# Editing an antibody against a Bacteroidota regulatory protein

The target is the C-terminal domain protein of a Bacteroidota transcriptional regulator: MSHTGIEQELSHREAEILKRLCENRNQVVNTQNILLDLWGDDSFFNSRSLHVFITKLRHKLSKDERIRIVNVRGIGYKLIIN

The starting binder is an antibody Fv: VH: QVQLQESGPGLVKPSETLSLTCTVSGGSISSRGYVWGWIRQPPGKGLEWIGSIESRGSTDYNPSLKSRVTISVDTSKNQFSLKMNSMTAADTAVYYCAREDDYYDEDDGSPRWEYFYYWGQGTLVTVSS VL: QSALTQPPSVSGAPGQRVAISCTGSSANIDSGGDVHWYQQLPRTAPKLLIYGNSNRPSGVPDRFSGSQSGTSASLVITGLQPEDEADYFCQSLDYYAVAIVFGTGTKVTVL

Structure prediction before any mutation:
């Protein structure tokens, strides 16, 4: 569902992450589950790549102030729609 | 305060295995949140990352070198090591060990950077018959 | 793996401004991918100069500054000093390959 009305270019990996966050909006999606699902393992080094993709999503979604991706430290990420 | 020192042979014959050790002082190699890496530099050329190891034993390798590289840690000696098989003249380089540091954003708690703050002095490894 | 592209050399007289470019791709330098810079004096190990695009570690003079835009980054040295004559390397993470990548390096010559 598009809340922005703005055309956004998303890479495949960005879209897969956003899909999972949207399906569980307002709930924490565990970092390990994202990594296992999309990277095939939850290694420390893959978590560094996940963070870069989250940052890219935040920038691309920043035009809609109702949407925020928050880091719940030590647990995962949560997409909030206000 | 953390210091790193490379040690190992300066000369390796073609097809043989390079074995280097990095000795860490002024800090513990088993401390969480730090990553230990190997970087090389052929004479007169640029830097090439070889691989890294984190405190729980996970490794990450340069895809172009991965098939012949092993990085390991010996916590009892506060050291980490590099083995590189099948050496050729193209592997002649200065080899550095270094520590990767993370920076956590205090506002959102996210890790941000993968950069090398502490470096060893480097050791020249020549591959020659 | 792919390296970040830098000019092979730049030069300037003492007191002048020089700029070093670092060009990557959407897999390593963009809105989410940060760039770090190292100075390497002759026959020494690299030294961290800039991290996270624009941050200076303690002890690095403010005449060194960094920035990032699009798929490129820039290191600027103002008030060029003779001791700034060195090689300079950018570095990022290729976050698809999960691999650290360095730039091709730039030699700064002080005339």
């Amino acid at each position: 569902m598009s809340h922005t009305g703005i055309e956004q270019e998303l890479s495949h990996r960005e879209a897969e992450i956003l899909k999972r966050l949207c399906e569980n909006r307002n709930q924490v999606v565990n970092t390990q589950n994202i990594l296992l699902d999309l990277w095939g393992d939850d290694s420390f080094f893959n978590s560094r790549s996940l963070h870069v993709f989250i940052t890219k999503l935040r920038h691309k979604l920043s035009k809609d102030e109702r949407i925020r991706i928050v880091n719940v430290r030590g647990i995962g990420y949560k997409l909030i729609i206000n | 305060q953390v210091q790193l020192q490379e040690s190992g042979p300066g000369l390796v014959k073609p097809s043989e295995t390079l074995s280097l050790t990095c000795t860490v002082s002024g800090g513990s190699i088993s401390s969480r949140g730090y990553v230990w890496g190997w970087i090389r530099q052929p004479p007169g050329k640029g830097l090439e990352w070889i691989g890294s190891i984190e405190s729980r034993g996970s490794t990450d390798y340069n895809p172009s070198l991965k098939s012949r590289v092993t990085i390991s840690v010996d916590t009892s000696k506060n050291q980490f090591s590099l083995k590189m098989n099948s050496m050729t003249a193209a592997d002649t380089a200065v080899y550095y060990c270094a520590r990767e540091d993370d920076y956590y954003d205090e506002d959102d708690g996210s890790p941000r950077w993968e950069y090398f703050y502490y470096w060893g002095q480097g050791t020249l490894v020549t591959v020659s018959s | 793996q792919s390296a970040l592209t830098q000019p092979p050399s730049v030069s300037g007289a003492p007191g002048q401004r020089v700029a070093i470019s670092c060009t990557g791709s959407s897999a390593n330098i963009d809105s989410g991918g940060d760039v770090h810079w190292y100075q390497q004096l002759p026959r020494t190990a690299p030294k961290l100069l800039i991290y996270g695009n624009s941050n200076r570690p303690s002890g690095v003079p403010d005449r060194f500054s960094g920035s990032q835009s699009g798929t490129s980054a820039s290191l600027v040295i103002t008030g060029l000093q003779p001791e700034d004559e060195a090689d300079y390397f950018c570095q990022s993470l290729d976050y698809y390959a999960v691999a650290i990548v360095f730039g091709t390096g730039t030699k700064v010559t002080v005339l």

The target site centers on a helical stretch carrying exposed, hydrophobic Phe44, Phe45, Val52 and Phe53 alongside Arg48, His51 and Lys56. Asn71 lies on a strand and Arg73 in a loop. Numbering runs sequentially along each chain, without an antibody scheme, and residues with no heavy-chain or light-chain label belong to the target.

All structures and binding effects here come from computation, not measurement.

## Step 1: Heavy-chain V35L

The predicted effect of heavy-chain V35L on binding is unfavorable. In CDR-H1, heavy-chain Val35 rests against target Phe44 and Phe45. Leucine is also hydrophobic but longer, and may not fit these surroundings. The variant cannot be placed confidently, so the starting design remains the current lead.

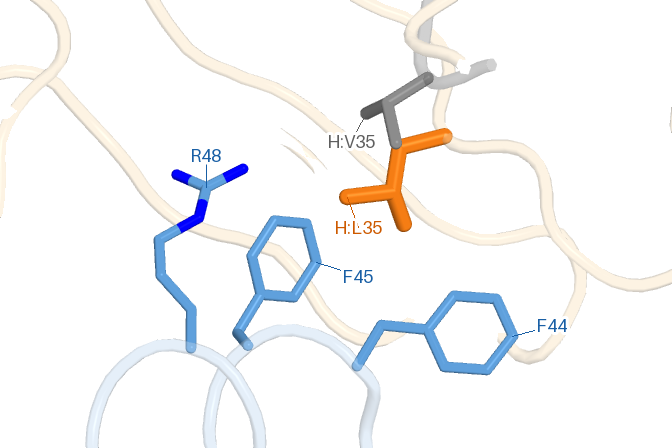
Heavy-chain V35L near target Phe44, Phe45 and Arg48, with the old side chain gray, the new one orange and target residues blue. These views use one predicted model apiece and draw its polar contacts as dashes; the text counts only contacts that most of the models share.

## Step 2: Light-chain Y95H

Relative to the current lead, light-chain Y95H makes a poorer predicted binder and is dropped. The CDR-L3 tyrosine lies across target Ser49, Val52, Phe53 and Lys56, hydrogen bonding to Lys56 and, through its backbone, to Ser49. Histidine probably covers this patch less well, though no reliable pose emerges.

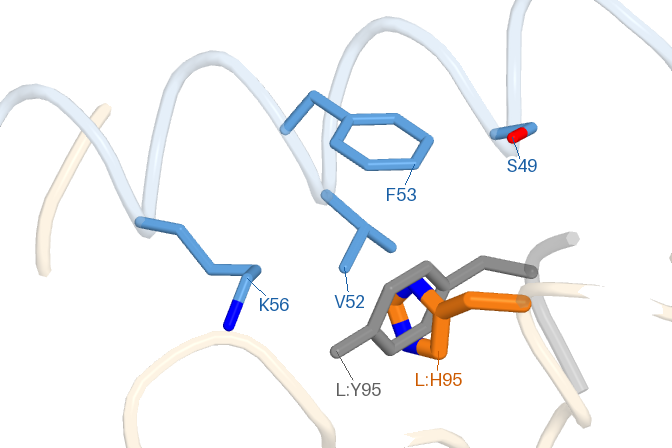
Light-chain Y95H, laid onto the earlier pose, with target Ser49, Val52, Phe53 and Lys56.

## Step 3: Heavy-chain E54D

Next is heavy-chain E54D, which is modelled as a looser binder and set aside. The CDR-H2 glutamate leans on target Phe44 and Phe45. Aspartate keeps the charge but offers less carbon to those rings, a possible explanation that the uncertain pose cannot confirm.

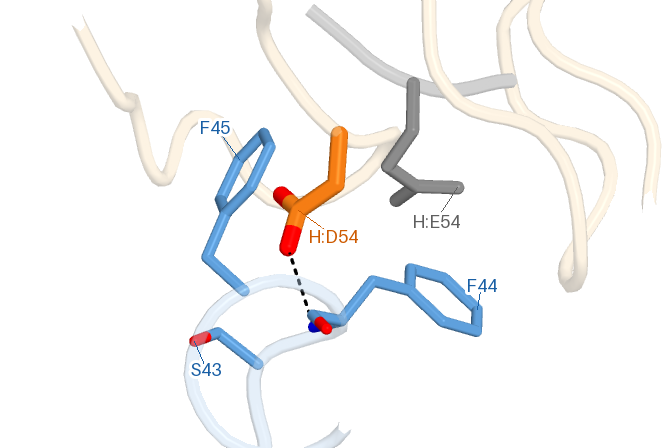
Heavy-chain E54D with target Ser43, Phe44 and Phe45.

## Step 4: Heavy-chain G109E

Heavy-chain G109E is predicted to improve binding and becomes the current lead. The CDR-H3 glycine only grazes target Arg73, whereas the glutamate's backbone hydrogen bonds to Asn71. Heavy-chain Tyr104 also meets Arg73, and heavy-chain Asp108 hydrogen bonds to Thr55. The new side chain forms no salt bridge, so the benefit may come from a better-seated loop.

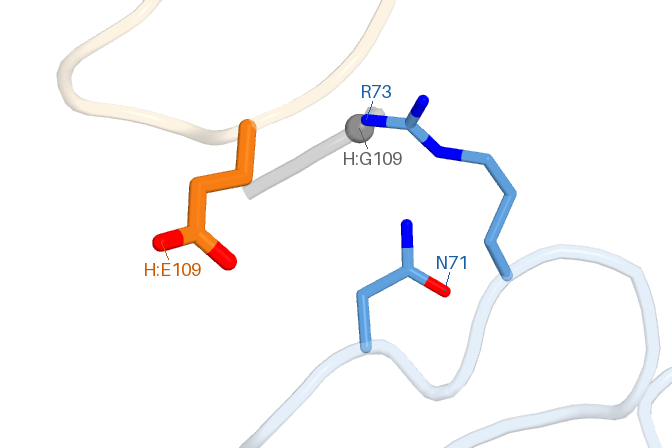
Heavy-chain G109E with target Asn71 and Arg73.

## Step 5: Heavy-chain R56N, light-chain S31T and Y95N

Together, heavy-chain R56N and light-chain S31T and Y95N are strongly unfavorable in the prediction and are discarded. Beforehand, heavy-chain Arg56 has no steady contact, light-chain Ser31 touches target His59, and light-chain Tyr95 covers the Val52 patch. Losing the tyrosine is a plausible cause, given step 2, but the edits are not separated and the new pose is unresolved.

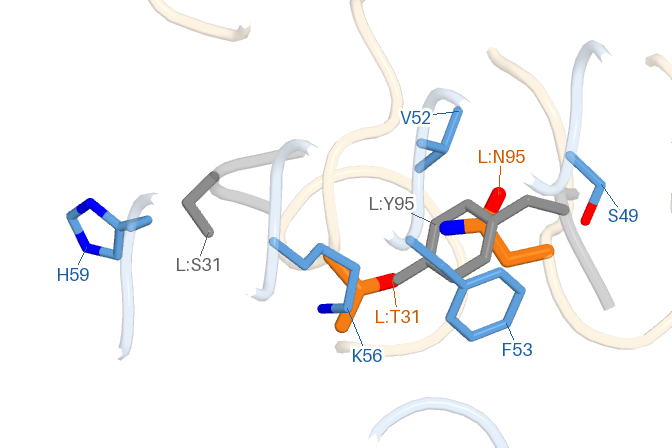
Light-chain Y95N and S31T, laid onto the earlier pose, with target Ser49, Val52, Phe53, Lys56 and His59.

## Step 6: Heavy-chain W113I

Heavy-chain W113I yields a predicted binder about equivalent to the current lead, which stays. The CDR-H3 tryptophan's packing against target Phe44 and Arg48 gives way to a backbone hydrogen bond with Arg48. The contacts that heavy-chain Tyr104 and Asp108 gained in step 4 disappear. The large ring seems dispensable in this pose.

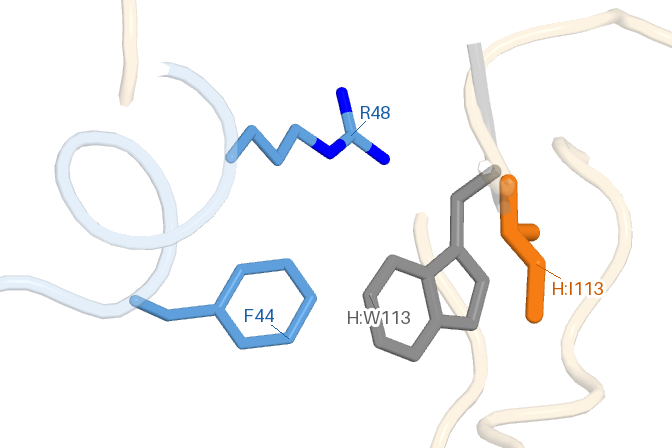
Heavy-chain W113I with target Phe44 and Arg48.

## Step 7: Heavy-chain E114F, light-chain G32L and L93F

Combining heavy-chain E114F with light-chain G32L and L93F gives a tighter predicted binder, and all three carry forward. The old residues only skim the target. Now heavy-chain Phe114 sits against Phe44, Phe45 and Arg48, light-chain Leu32 against Thr55 and Lys56, and light-chain Phe93 against Phe45.

The pose shifts. Heavy-chain Trp49 reaches Phe45, heavy-chain Ser58 hydrogen bonds to the Phe44 backbone, and heavy-chain Asp60 to Ser43. Heavy-chain Val35 leaves Phe45, heavy-chain Tyr104 leaves Arg73, and heavy-chain Glu100 loses its salt bridge to Arg48. Burying more hydrophobic surface likely outweighs these losses, though no single edit can be credited.

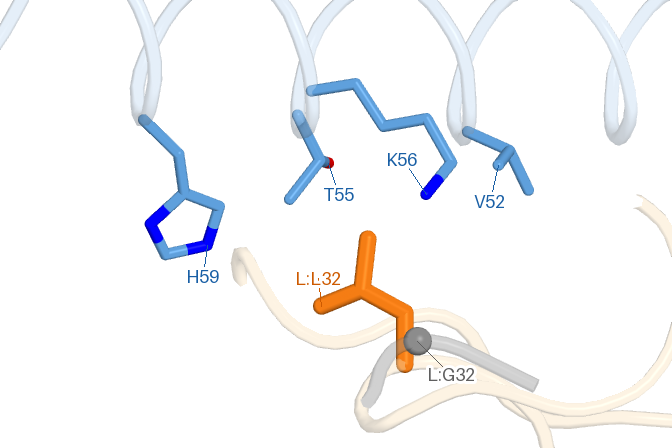
Light-chain G32L, with the old binder laid onto the new pose, beside target Val52, Thr55, Lys56 and His59.

## Step 8: Heavy-chain S52D

Heavy-chain S52D is expected to impair binding severely and is dropped. Serine and aspartate both touch target Phe45 from CDR-H2, so the contacts alone don't explain it. Burying a charge against an aromatic ring may be the cost.

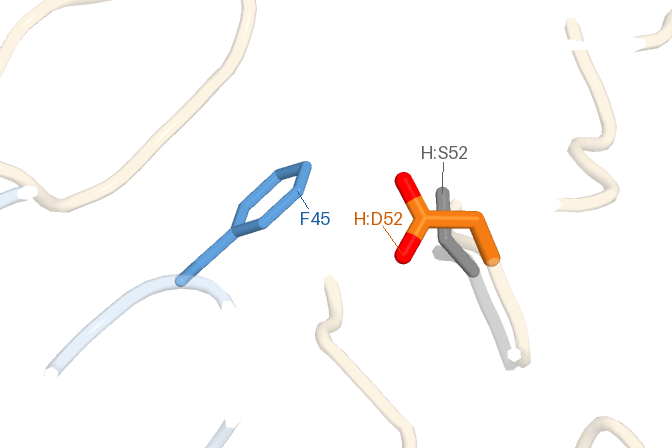
Heavy-chain S52D with target Phe45.

## Step 9: Heavy-chain S52F

Heavy-chain S52F is computed to be highly unfavorable and is not kept. Phenylalanine still contacts target Phe45, and light-chain Leu32 picks up His59. However, heavy-chain Trp49 loses Phe45, heavy-chain Ser58 loses its hydrogen bond, and light-chain Val98 leaves Asn46. The ring probably crowds a space suited to a small, neutral residue.

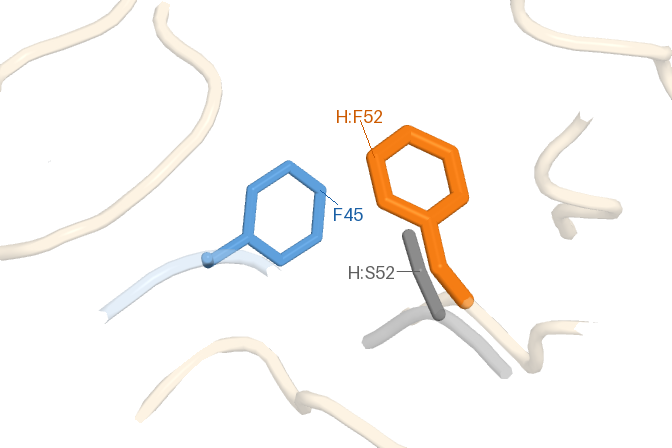
Heavy-chain S52F with target Phe45.

## Step 10: Heavy-chain D60R

Against the current lead, heavy-chain D60R makes a much poorer predicted binder and is discarded. The CDR-H2 aspartate touches target Phe45 and hydrogen bonds to its backbone and to Ser43. Arginine, a donor rather than an acceptor, keeps only the packing. Heavy-chain Pro111 and Trp113 also leave Val52. New contacts, including a salt bridge from heavy-chain Arg56 to Asp42, apparently cannot compensate.

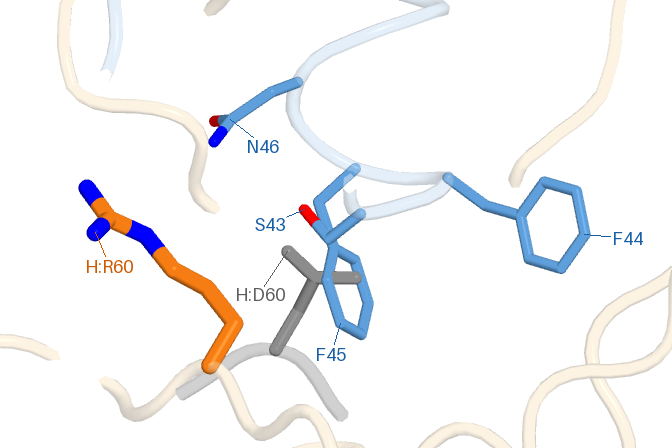
Heavy-chain D60R with target Ser43, Phe44, Phe45 and Asn46.

## Step 11: Heavy-chain S58T and Y104F, light-chain F93M

With heavy-chain S58T and Y104F plus light-chain F93M, the modelled binder is far looser, so the current lead stays. Heavy-chain Thr58 touches target Ser43 but lacks serine's hydrogen bond to the Phe44 backbone. Heavy-chain Phe104 still meets Arg48 and His51 but has no hydroxyl to bond with His51. Light-chain Met93 stays on Phe45, while heavy-chain Asp60 loses its bond to that residue's backbone. The lost hydrogen bonds may matter, but blame cannot be divided among the edits.

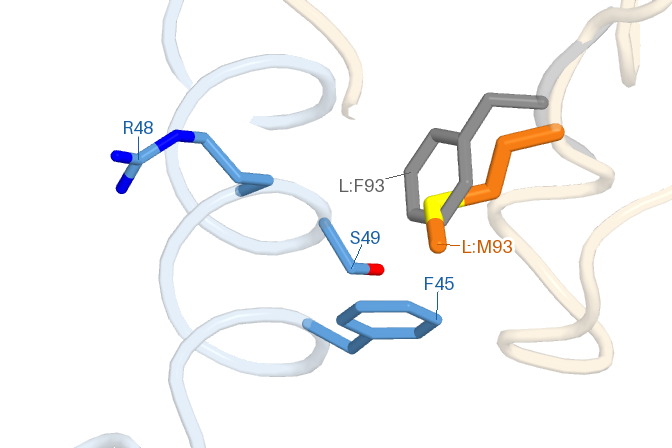
Light-chain F93M with target Phe45, Arg48 and Ser49.

## Step 12: Heavy-chain P111F

Heavy-chain P111F is predicted to impair binding and is set aside. The CDR-H3 proline nestles against target His51 and Val52, while phenylalanine merely brushes Arg48. Removing proline's backbone constraint may reshape the loop, leaving the larger ring little to touch.

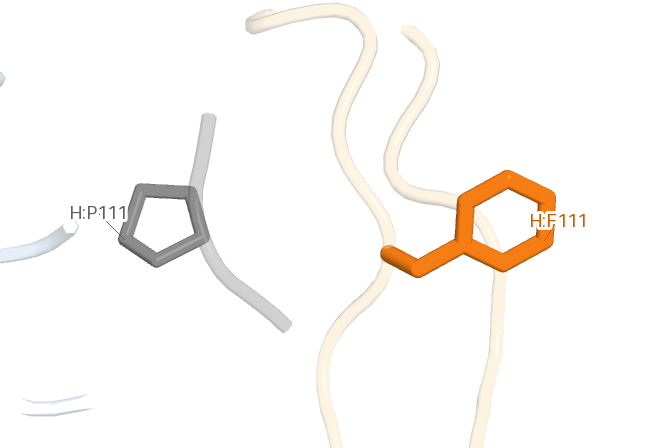
Heavy-chain P111F, with the old binder laid onto the new pose and no target residue close enough to draw.

## Step 13: Heavy-chain V35L

Heavy-chain V35L, tried on the current lead, has a favorable predicted effect and carries forward. Like valine, leucine contacts target Phe44. Heavy-chain Asp102 gains Phe44 and heavy-chain Trp113 gains His51, while heavy-chain Pro111 leaves His51 and Val52, and light-chain Leu32 leaves Lys56.

The same edit was unfavorable in step 1, when this position also touched Phe45. The shift in step 7 may have made room for the longer side chain.

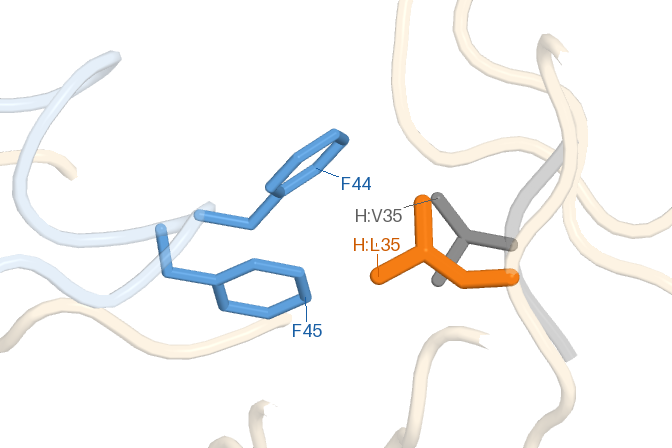
Heavy-chain V35L with target Phe44 and Phe45.

## Step 14: Heavy-chain D60V

Heavy-chain D60V makes a far poorer predicted binder than the current lead and is dropped. Valine touches target Phe45, but its side chain cannot hydrogen bond to Ser43 or the Phe45 backbone. Heavy-chain Ser52 also loses Phe45, and heavy-chain Trp113 loses Arg48 and His51. Despite new hydrogen bonds elsewhere, the result echoes step 10, suggesting that aspartate anchors this edge.

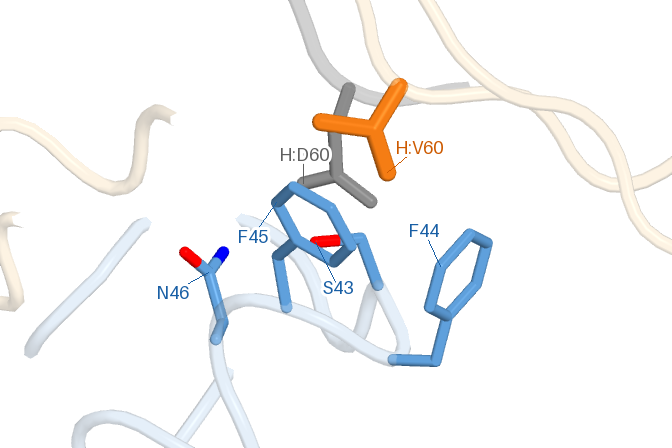
Heavy-chain D60V with target Ser43, Phe44, Phe45 and Asn46.

## Step 15: Light-chain I100L

Light-chain I100L gives a binder modelled as about as tight as the current lead, and is not adopted. Both isomers rest on target Phe45 from CDR-L3, so either shape seems acceptable. Added contacts with Ser49, His51 and Thr55 elsewhere bring no clear benefit.

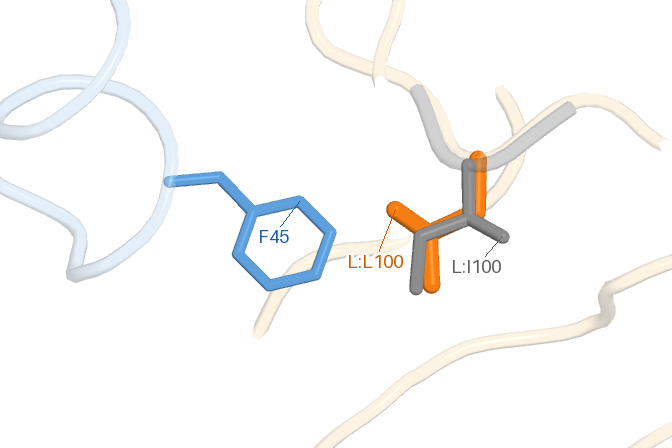
Light-chain I100L with target Phe45.

## Step 16: Heavy-chain D60E, W113Y and F114D

Heavy-chain D60E, W113Y and F114D together are expected to impair binding greatly and are discarded. They lengthen the aspartate bonded to target Ser43, shrink the ring on Arg48, His51 and Val52, and put a charge where phenylalanine meets Phe45 and Arg48. Any of these could contribute, and no dependable pose shows which.

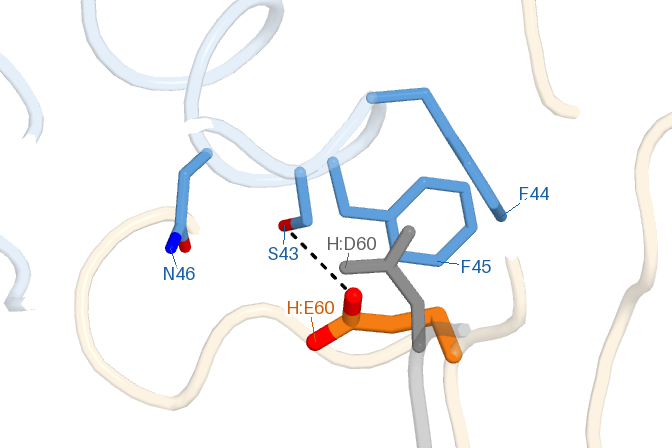
Heavy-chain D60E with target Ser43, Phe44, Phe45 and Asn46.

## Step 17: Light-chain S26E

Light-chain S26E has essentially no predicted effect, so the current lead stays. The CDR-L1 serine scarcely reaches target Lys56, while glutamate forms a salt bridge with it. That may add little because light-chain Asp30 already pairs with this lysine.

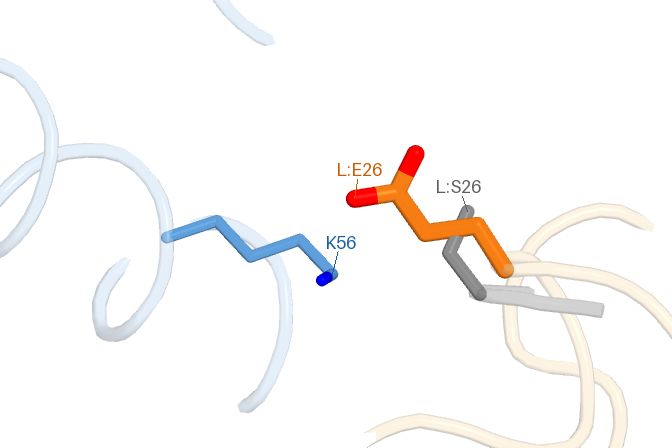
Light-chain S26E with target Lys56.

## The final design

The best design comes from step 13 and carries heavy-chain V35L, G109E and E114F with light-chain G32L and L93F. It is predicted to bind far better than the start, with a confidently modelled interface.

Its sequence is: VH: QVQLQESGPGLVKPSETLSLTCTVSGGSISSRGYLWGWIRQPPGKGLEWIGSIESRGSTDYNPSLKSRVTISVDTSKNQFSLKMNSMTAADTAVYYCAREDDYYDEDDESPRWFYFYYWGQGTLVTVSS VL: QSALTQPPSVSGAPGQRVAISCTGSSANIDSLGDVHWYQQLPRTAPKLLIYGNSNRPSGVPDRFSGSQSGTSASLVITGLQPEDEADYFCQSFDYYAVAIVFGTGTKVTVL

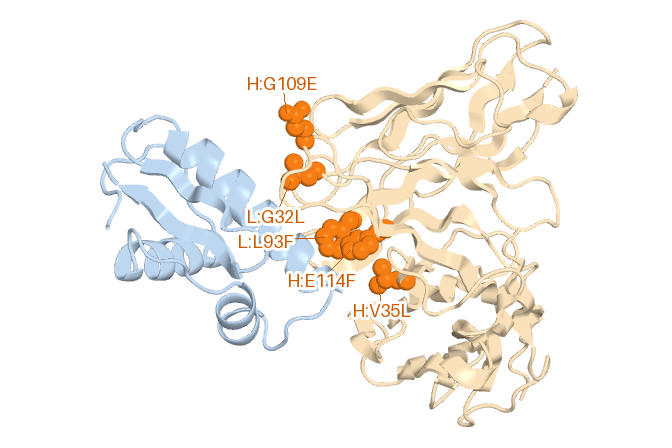
The final complex, with the target pale blue, the binder pale orange and side chains that differ from the start as orange spheres.

## What this target wants

The predictions favor a largely hydrophobic enclosure for target Phe45, built from heavy-chain Trp49 and Phe114 and light-chain Phe93, Val98 and Ile100, where leucine also serves. Heavy-chain Leu35 suits Phe44, but only in the later design. Beside this enclosure, they favor small, neutral heavy-chain Ser52 and the hydrogen bonds of heavy-chain Asp60.

Along the target helix, light-chain Tyr95 supplies a broad aromatic surface for Val52, Phe53 and Lys56, and light-chain Leu32 covers Val52 and Thr55. Acidic residues meet the basic rim: heavy-chain Asp102 at Arg48, heavy-chain Asp105 and Asp107 at Arg73, and light-chain Asp30 at Lys56, although these pairs are not tested individually. Glutamate is favored over glycine at heavy-chain 109, perhaps for loop shape.

The predictions argue against bulk or negative charge at heavy-chain 52, giving up the aspartate at heavy-chain 60, shrinking light-chain Tyr95, and, in the designs tested, shortening heavy-chain Glu54 or enlarging heavy-chain Pro111. An extra salt bridge need not help, and an edit that is unfavorable in one pose can be worth retrying in another.